# A nanobody against a bacterial DUF4258 protein

Our target was a bacterial DUF4258 domain-containing protein: MFDINKLNSDLWLALDNNKDFFKQELYRELCEEHILYGIQVKELARREDRDDVLFLLLDSSNRYAVVHLTWTGKEEKNSYFPATRLYSNFTDVINANNY

The site combined strands, neighbouring loops and part of a helix. Facing it was this starting nanobody: QVQLQESGGGLVAAGGSLRLSCAASGNIRSPFQMGWYRQAPGKERELVASINYGGYTYYADSVKGRFTISRDNAKNTVYLAMASLKPEDTAVYYCAALVVEPGSVVIGGRGSFNYWGQGTQVTVSS

Co-folded model of the target and the binder:
């Protein structure tokens, strides 16, 4: 379960999950071949040193994605971008992303 | 570990139909994505169709409108309904799954799979 207090506060800033700013950038970047295309997400936190954003997947799987946004504001030509790391639970997010 | 078992292949006349099935078993969370590849003799393996946990589907252009992928979450099973089959569809068809292992999985596209079945032959005669 997401808990901002378990993320390193020197690295991660909590986001207002009622806002759409980072989510809308993600949707602009996704091409049809990207694995996240068509999946609704909730933005949770961001990391400025790497342009990474943590999302919860709203598909009832309780999975998380850390996405390296490109900030191009437009659909990526290559489905590798934006680079995405998928996690099955929040503990795995913590273990990989607190340093 | 995850095992994938395909069934439903065989010989069919052009214009006919087949339905492939693939059951996933093992100590797993439901796969994030399941899909089908095919490989004809002398050719590279190609992605035919995939379906993710939320139900979003992808199809190769060569099969759009003729093939339908679906999944049964209760049975951990994915299906490929193949209609209007052509001799060009002749291949070994492989089931694939993306299971999120402990740690993370780097993903970018519909071809990100970490488990594979043994394959089932589909032969379409003229």
């Amino acid at each position: 379960m997401f808990d901002i207090n378990k993320l390193n506060s020197d690295l991660w800033l909590a986001l207002d999950n009622n806002k759409d700013f980072f989510k809308q950038e993600l949707y602009r970047e996704l091409c049809e071949e990207h694995i996240l295309y068509g999946i609704q997400v909730k933005e949770l936190a961001r990391r400025e040193d790497r342009d990474d954003v943590l999302f919860l997947l709203l598909d009832s799987s309780n999975r998380y994605a850390v996405v390296h946004l490109t900030w191009t504001g437009k659909e990526e030509k290559n489905s590798y971008f934006p680079a995405t790391r998928l996690y099955s639970n929040f503990t795995d997010v913590i273990n990989a992303n607190n340093y | 570990q995850v095992q994938l078992q395909e069934s439903g292949g065989g010989l069919v006349a052009a214009g006919g139909s087949l339905r492939l099935s693939c059951a996933a078993s093992g100590n797993i969370r439901s796969p994030f994505q399941m899909g089908w590849y095919r490989q004809a003799p002398g050719k590279e393996r190609e992605l035919v169709a995939s379906i993710n946990y939320g139900g979003y589907t992808y199809y190769a252009d060569s099969v759009k409108g003729r093939f339908t992928i679906s999944r049964d979450n209760a049975k951990n099973t994915v299906y490929l309904a193949m209609a209007s089959l052509k001799p060009e569809d002749t291949a070994v068809y492989y089931c694939a799954a993306l299971v999120v292992e402990p740690g993370s999985v780097v993903i970018g596209g519909r071809g990100s799979f970490n488990y594979w079945g043994q394959g089932t032959q589909v032969t379409v005669s003229s």

Every structure and binding effect here was computed, not measured. Numbering runs sequentially along each chain, without an antibody scheme.

## CDR1 and target Arg63

Round 1 made two changes, p.Arg29Tyr and p.Gln33Arg. Binder Arg29 had hydrogen-bonded to target Ser88 beside the positive Arg63, and binder Gln33 had rested on target Ile35. The pair weakened predicted affinity. Both replacements only grazed the target, and a backbone bond to its Leu86 vanished, probably outweighing any relief from charge repulsion.

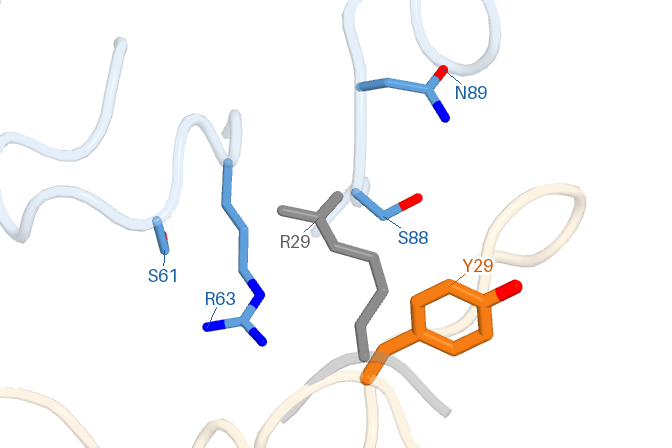
Here is p.Arg29Tyr near target Arg63 and Ser88, with the old side chain gray, the new orange and target residues blue. Throughout, dashed lines are the polar contacts of just the one model drawn; only those that persist from model to model count as bonds in the text.

Round 2 tried p.Arg29Glu at that same arginine, with p.Ser104Gly removing a side chain that lay against target Tyr87. In this binder, the changes boosted predicted binding and were kept. Glu29 formed a salt bridge with target Arg63 and a hydrogen bond to Ser88. Turning repulsion into attraction plausibly helped, though the glycine may have contributed.

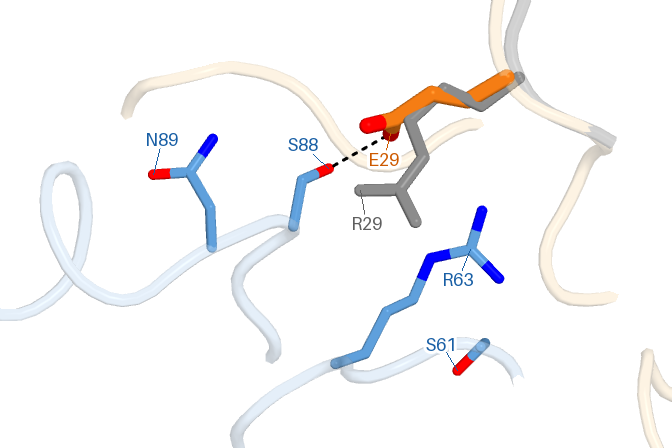
This is p.Arg29Glu beside target Arg63 and Ser88.

## The surface around target Ile35 and Leu86

Round 3 combined p.Glu101Pro, p.Val106Glu, p.Ile107Val and p.Gly109Ser. Of the old residues, only Ile107 had made substantial contact, with target Ile35, Leu36, Thr84 and Leu86. Predicted affinity improved, making this the best design so far. Val107 retained most of that packing, and Glu106 hydrogen-bonded to target Tyr80, a possible benefit that was never isolated.

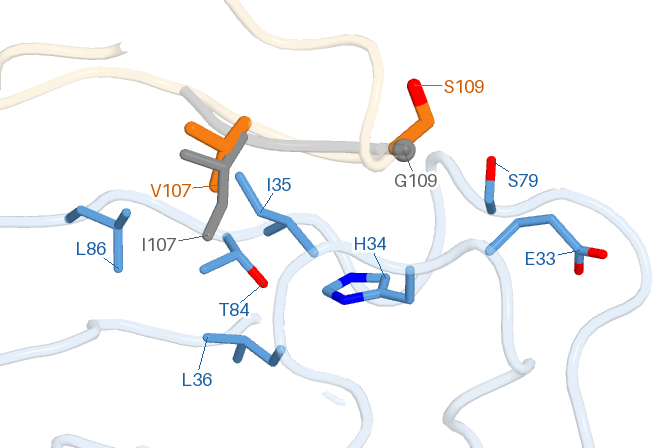
We see p.Ile107Val and p.Gly109Ser near target Ile35, Ser79 and Leu86.

Round 4 brought p.Phe32Asp and p.Gly108Asp. Phe32 had nestled among target Ile35, Ile39, Leu57, Arg63 and Leu86, while Gly108 had bonded to Ile35's backbone. These changes weakened computed affinity. Asp32 gained a salt bridge to target Arg63 and Asp108 reached Ser79 and Tyr80, apparently too little to repay the lost hydrophobic packing and backbone bond.

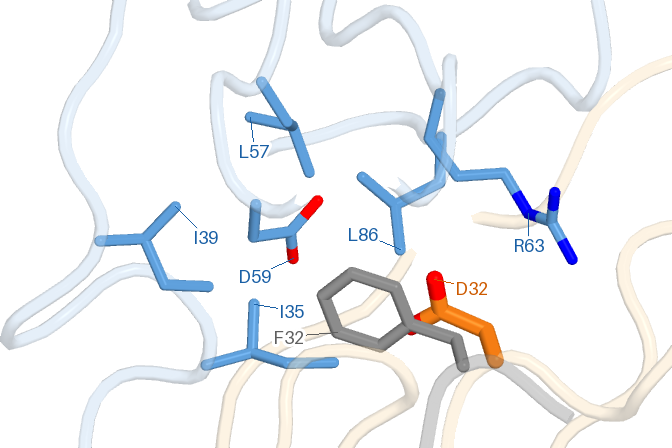
Target Ile35, Leu57 and Arg63 surround p.Phe32Asp.

Round 5 made p.Leu98Phe, p.Pro102Tyr, p.Gly103Glu and p.Val107Gln. The first two positions had scarcely met the target; Gly103 had bonded to target Arg85, and Val107 had touched Ile35, Thr84 and Leu86. In this binder, the set greatly reduced predicted binding. The Arg85 bond disappeared, and Gln107 kept its backbone bond but packed only against Ile35. A polar amide may suit that greasy patch poorly.

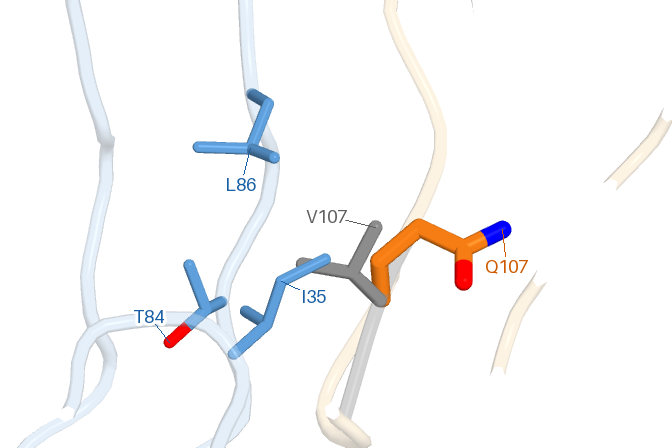
Here p.Val107Gln faces target Ile35, Thr84 and Leu86.

Round 6 paired p.Val107Ile, on that same patch, with p.Ser109Met, where serine had skimmed target Ser79 and the Ile35 loop. Predicted affinity worsened. Met109 lay against target Ser79 and Tyr80, but binder Gly108 lost its backbone bond to Ile35, suggesting that added bulk displaced the loop.

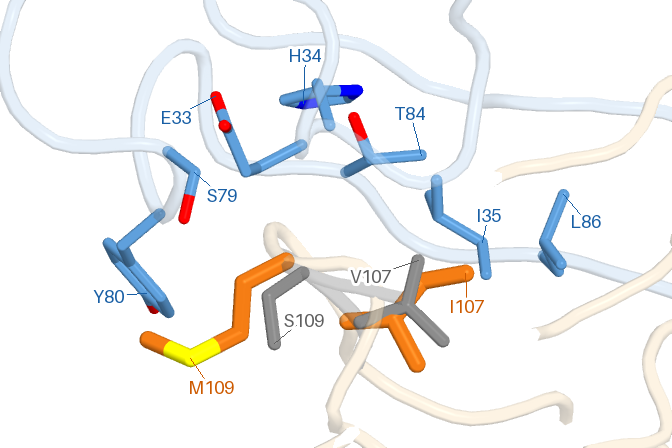
These are p.Val107Ile and p.Ser109Met near target Ile35, Ser79 and Tyr80.

Round 7 tried p.Tyr53Ile and p.Val105Leu. Tyr53 had leaned on target Asp59 and Ser61, and Val105 had paired with Leu86's backbone. The changes sharply weakened modelled affinity. That pairing survived, but Ile53 lost target Ser61, and binder Gly104 lost a bond to target Arg85. Other contacts formed, so the size of the drop was hard to explain.

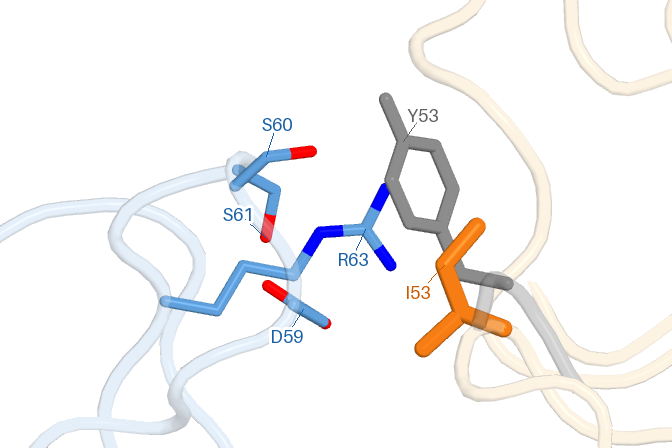
This is p.Tyr53Ile beside target Asp59 and Ser61.

Round 8 made p.Phe32Leu and p.Val107Leu, at two positions that had both touched target Ile35 and Leu86. Here the changes greatly reduced predicted binding. No reliable binding arrangement emerged, leaving no contacts to interpret; perhaps this patch needed particular shapes as well as hydrophobicity.

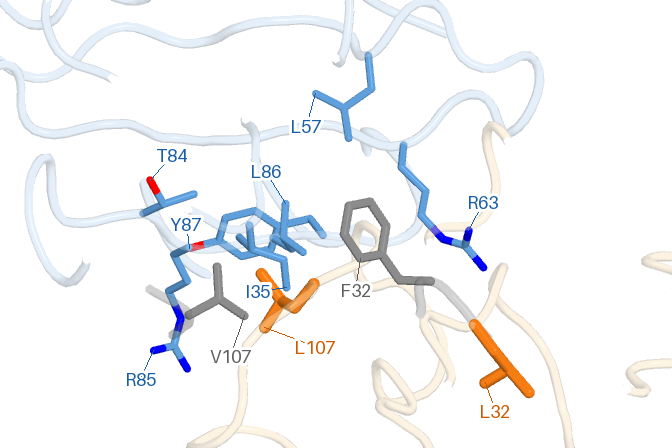
Overlaid on the earlier pose, p.Val107Leu and p.Phe32Leu appear near target Ile35 and Leu86.

Round 9 combined p.Asn52Leu, p.Glu106Val, p.Val107Ile and p.Ser109Gly. Asn52 and Ser109 had made only glancing contact, Glu106 had bonded to target Tyr80, and Val107 had occupied the hydrophobic patch. Predicted affinity fell steeply. The nanobody could not be placed confidently. Three changes restored starting residues, so suspicion fell on Leu52 or the combination.

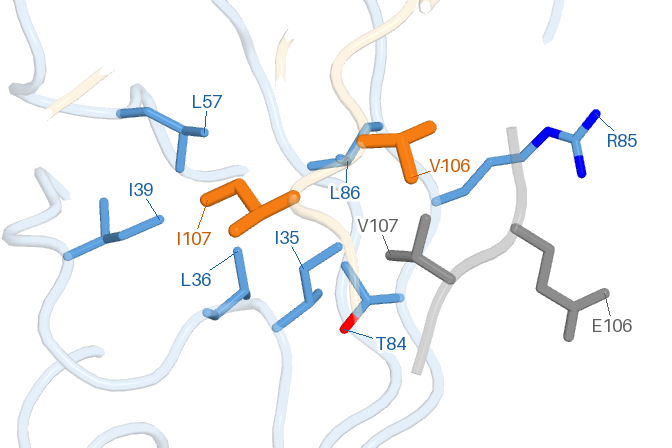
Overlaid on the earlier pose, p.Val107Ile and p.Glu106Val appear near target Ile35 and Arg85.

## Target Asp59, Ile39 and Arg63

Round 10 brought p.Phe32Tyr, within the hydrophobic cluster, and p.Tyr53Gln, whose ring had touched target Asp59 and Ser61. The pair left predicted affinity about as it was and was not kept. Tyr32 preserved most of the packing and hydrogen-bonded to target Asp59, while Gln53 bonded to Arg63. Such bonds may merely have replaced bonds to water.

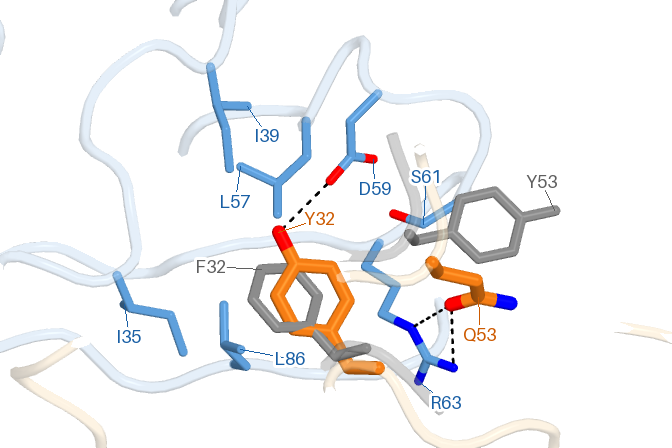
We see p.Phe32Tyr and p.Tyr53Gln with target Asp59, Ser61 and Arg63.

Round 11 tried p.Tyr56Ile and p.Val100Leu. Tyr56 had covered target Tyr37 and Gly38; Val100 had lain along target Leu86, Tyr87 and Ser88. In this binder, the changes boosted predicted binding, giving the best design so far. Ile56 settled on target Gly38 and Ile39, and Leu100 additionally reached Arg63. Either could have improved the fit, although binder Phe32 gave up touching Ile39 and Arg63.

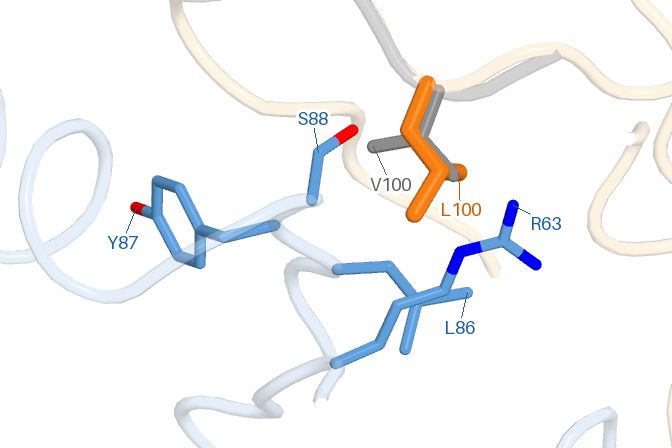
Here p.Val100Leu faces target Arg63, Leu86, Tyr87 and Ser88.

## CDR3 and the target strand around Arg85

Round 12 combined p.Ser30Gln, p.Phe32Tyr, p.Pro102Asn and p.Glu106Pro. Ser30 and Glu106 had bonded to target Arg63 and Tyr80 respectively, Phe32 had filled the hydrophobic cluster, and Pro102 had brushed target Asp92. Computed affinity worsened greatly. There was no dependable structure to read. Tyr32 had been tolerated earlier, so one suspect was proline, constraining the backbone between two strand-pairing residues.

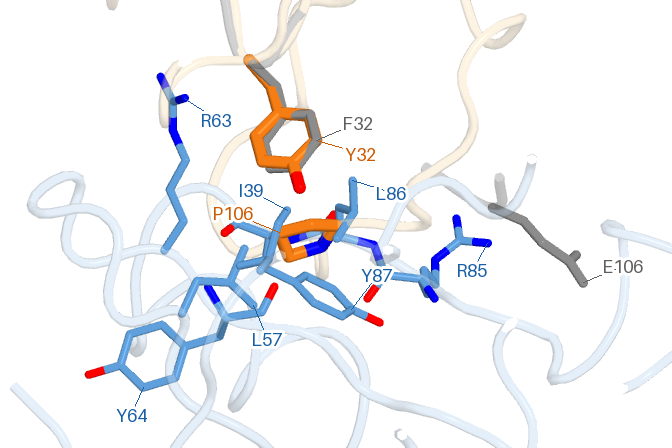
Overlaid on the earlier pose, p.Phe32Tyr and p.Glu106Pro appear near target Leu57 and Arg85.

Round 13 made p.Glu29Phe and p.Gly103Ser. Glu29 had engaged target Arg63 and Ser88, and Gly103's backbone had bonded to Arg85. The pair severely weakened predicted affinity. Phe29 found no lasting partner, and Ser103 only grazed target Tyr87 and Ala96. Losing polar links at both positions was the likely cost.

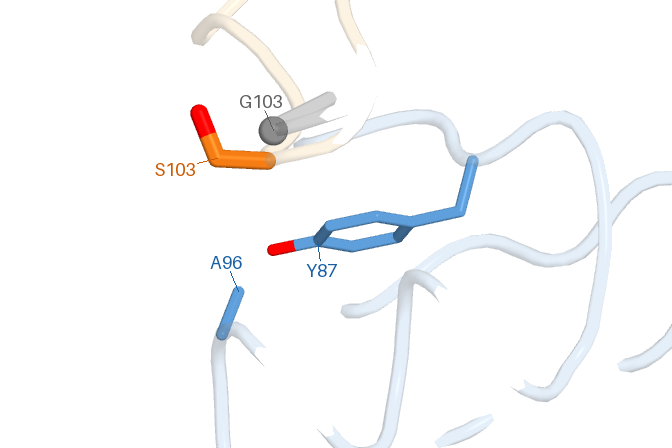
This is p.Gly103Ser near target Tyr87 and Ala96.

Round 14 tried p.Gly104Pro and p.Glu106Asn, whose predecessors had bonded to target Arg85 and Tyr80 respectively. In this binder, they greatly reduced expected binding. Both bonds went, although Asn106 found target His34 and Ser79. Proline may have forbidden a backbone shape that glycine allowed, but the two effects could not be separated.

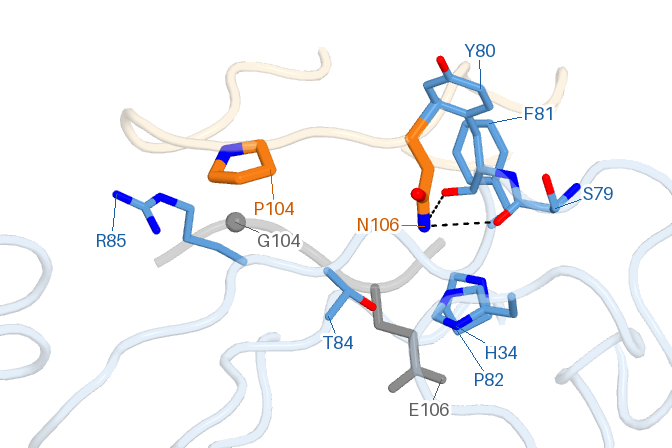
With the old binder overlaid on the new pose, p.Glu106Asn and p.Gly104Pro appear near target His34, Tyr80 and Arg85.

Round 15 paired p.Tyr53Val with p.Gly104Ser. Tyr53 had rested on target Ser60 and Ser61, and Gly104 had bonded to Arg85. Predicted affinity dropped sharply. Val53 shifted to target Asp59 and Ser104 still engaged Arg85, but binder Leu100 and Gly103 lost their backbone bonds to the target strand region. Loop rearrangement or the missing ring could have been responsible.

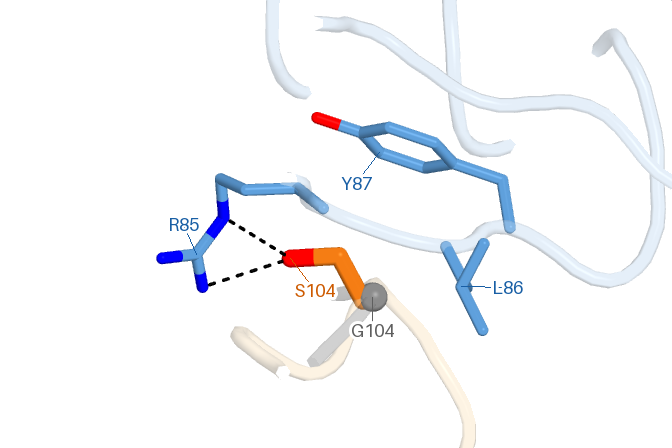
Here p.Gly104Ser faces target Arg85 and Tyr87.

Round 16 brought p.Tyr53Ile, p.Leu98Val, p.Leu100Asn and p.Gly108Val. Tyr53 had touched those target serines, and Leu98 very little; Leu100 had spanned target Arg63 and Leu86 through Ser88, and Gly108 had bonded to Ile35. The set greatly weakened modelled affinity. No trustworthy placement resulted, so lost packing and crowding at binder position 108 remained guesses.

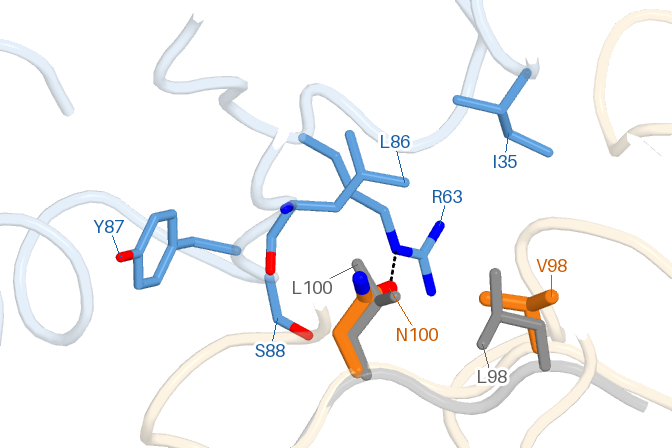
We see p.Leu100Asn and p.Leu98Val near target Ile35, Arg63 and Leu86.

Round 17 combined p.Tyr53Val, p.Ile56Met, p.Leu100Tyr and p.Val105Ile. In order, the old residues had met the target's Ser60 and Ser61, its Gly38 and Ile39, the surface around Tyr87, and Leu86's backbone. Here the changes greatly reduced predicted binding. Val53 hardly reached the target, Met56 lost Ile39, and Tyr100 kept its packing but lost the backbone bond to Ser88. Several small losses may have added up.

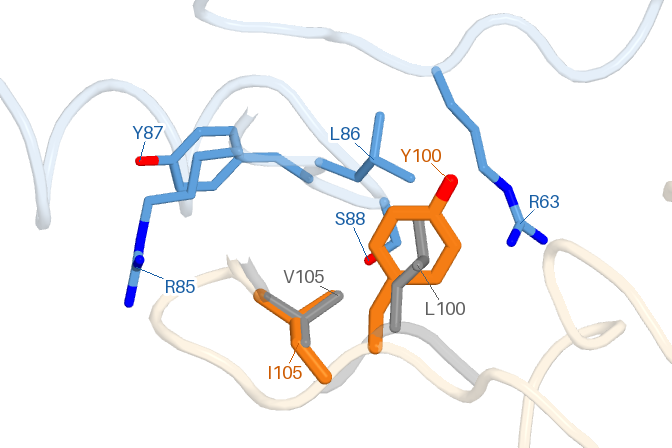
These are p.Leu100Tyr and p.Val105Ile beside target Arg63, Leu86 and Ser88.

## The whole interface

The overall best design came from round 11, with predicted binding far better than at the start. It carried p.Arg29Glu, p.Tyr56Ile, p.Val100Leu, p.Glu101Pro, p.Ser104Gly, p.Val106Glu, p.Ile107Val and p.Gly109Ser.

Its sequence was: QVQLQESGGGLVAAGGSLRLSCAASGNIESPFQMGWYRQAPGKERELVASINYGGITYYADSVKGRFTISRDNAKNTVYLAMASLKPEDTAVYYCAALVLPPGGVEVGSRGSFNYWGQGTQVTVSS

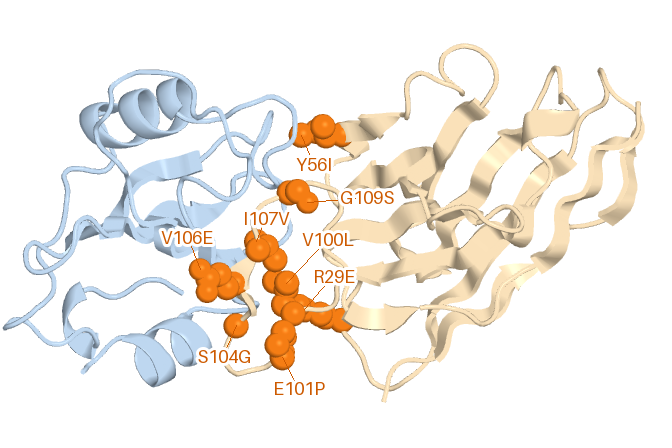
The final complex shows the target pale blue, the binder pale orange and the changed side chains as orange spheres.

So what did this target want? Changes always came in groups, so lessons about single positions are inferences. The predictions favored hydrophobic cover for target Ile35 and Leu86, from an aromatic ring at binder position 32 and a compact, branched valine at 107. Around that core, they favored an acid at binder 29 facing target Arg63, aliphatic side chains at binder 56 and 100, tyrosine at 53, and glutamate at 106 reaching target Tyr80.

They also favored backbone hydrogen bonds from binder 103 through 105, 107 and 108, with glycine at 103, 104 and 108. The things to avoid, by these predictions, were replacing those glycines, putting valine or isoleucine at 53, and trading the core's hydrophobic packing for small charged or polar side chains, even when a salt bridge came with the trade.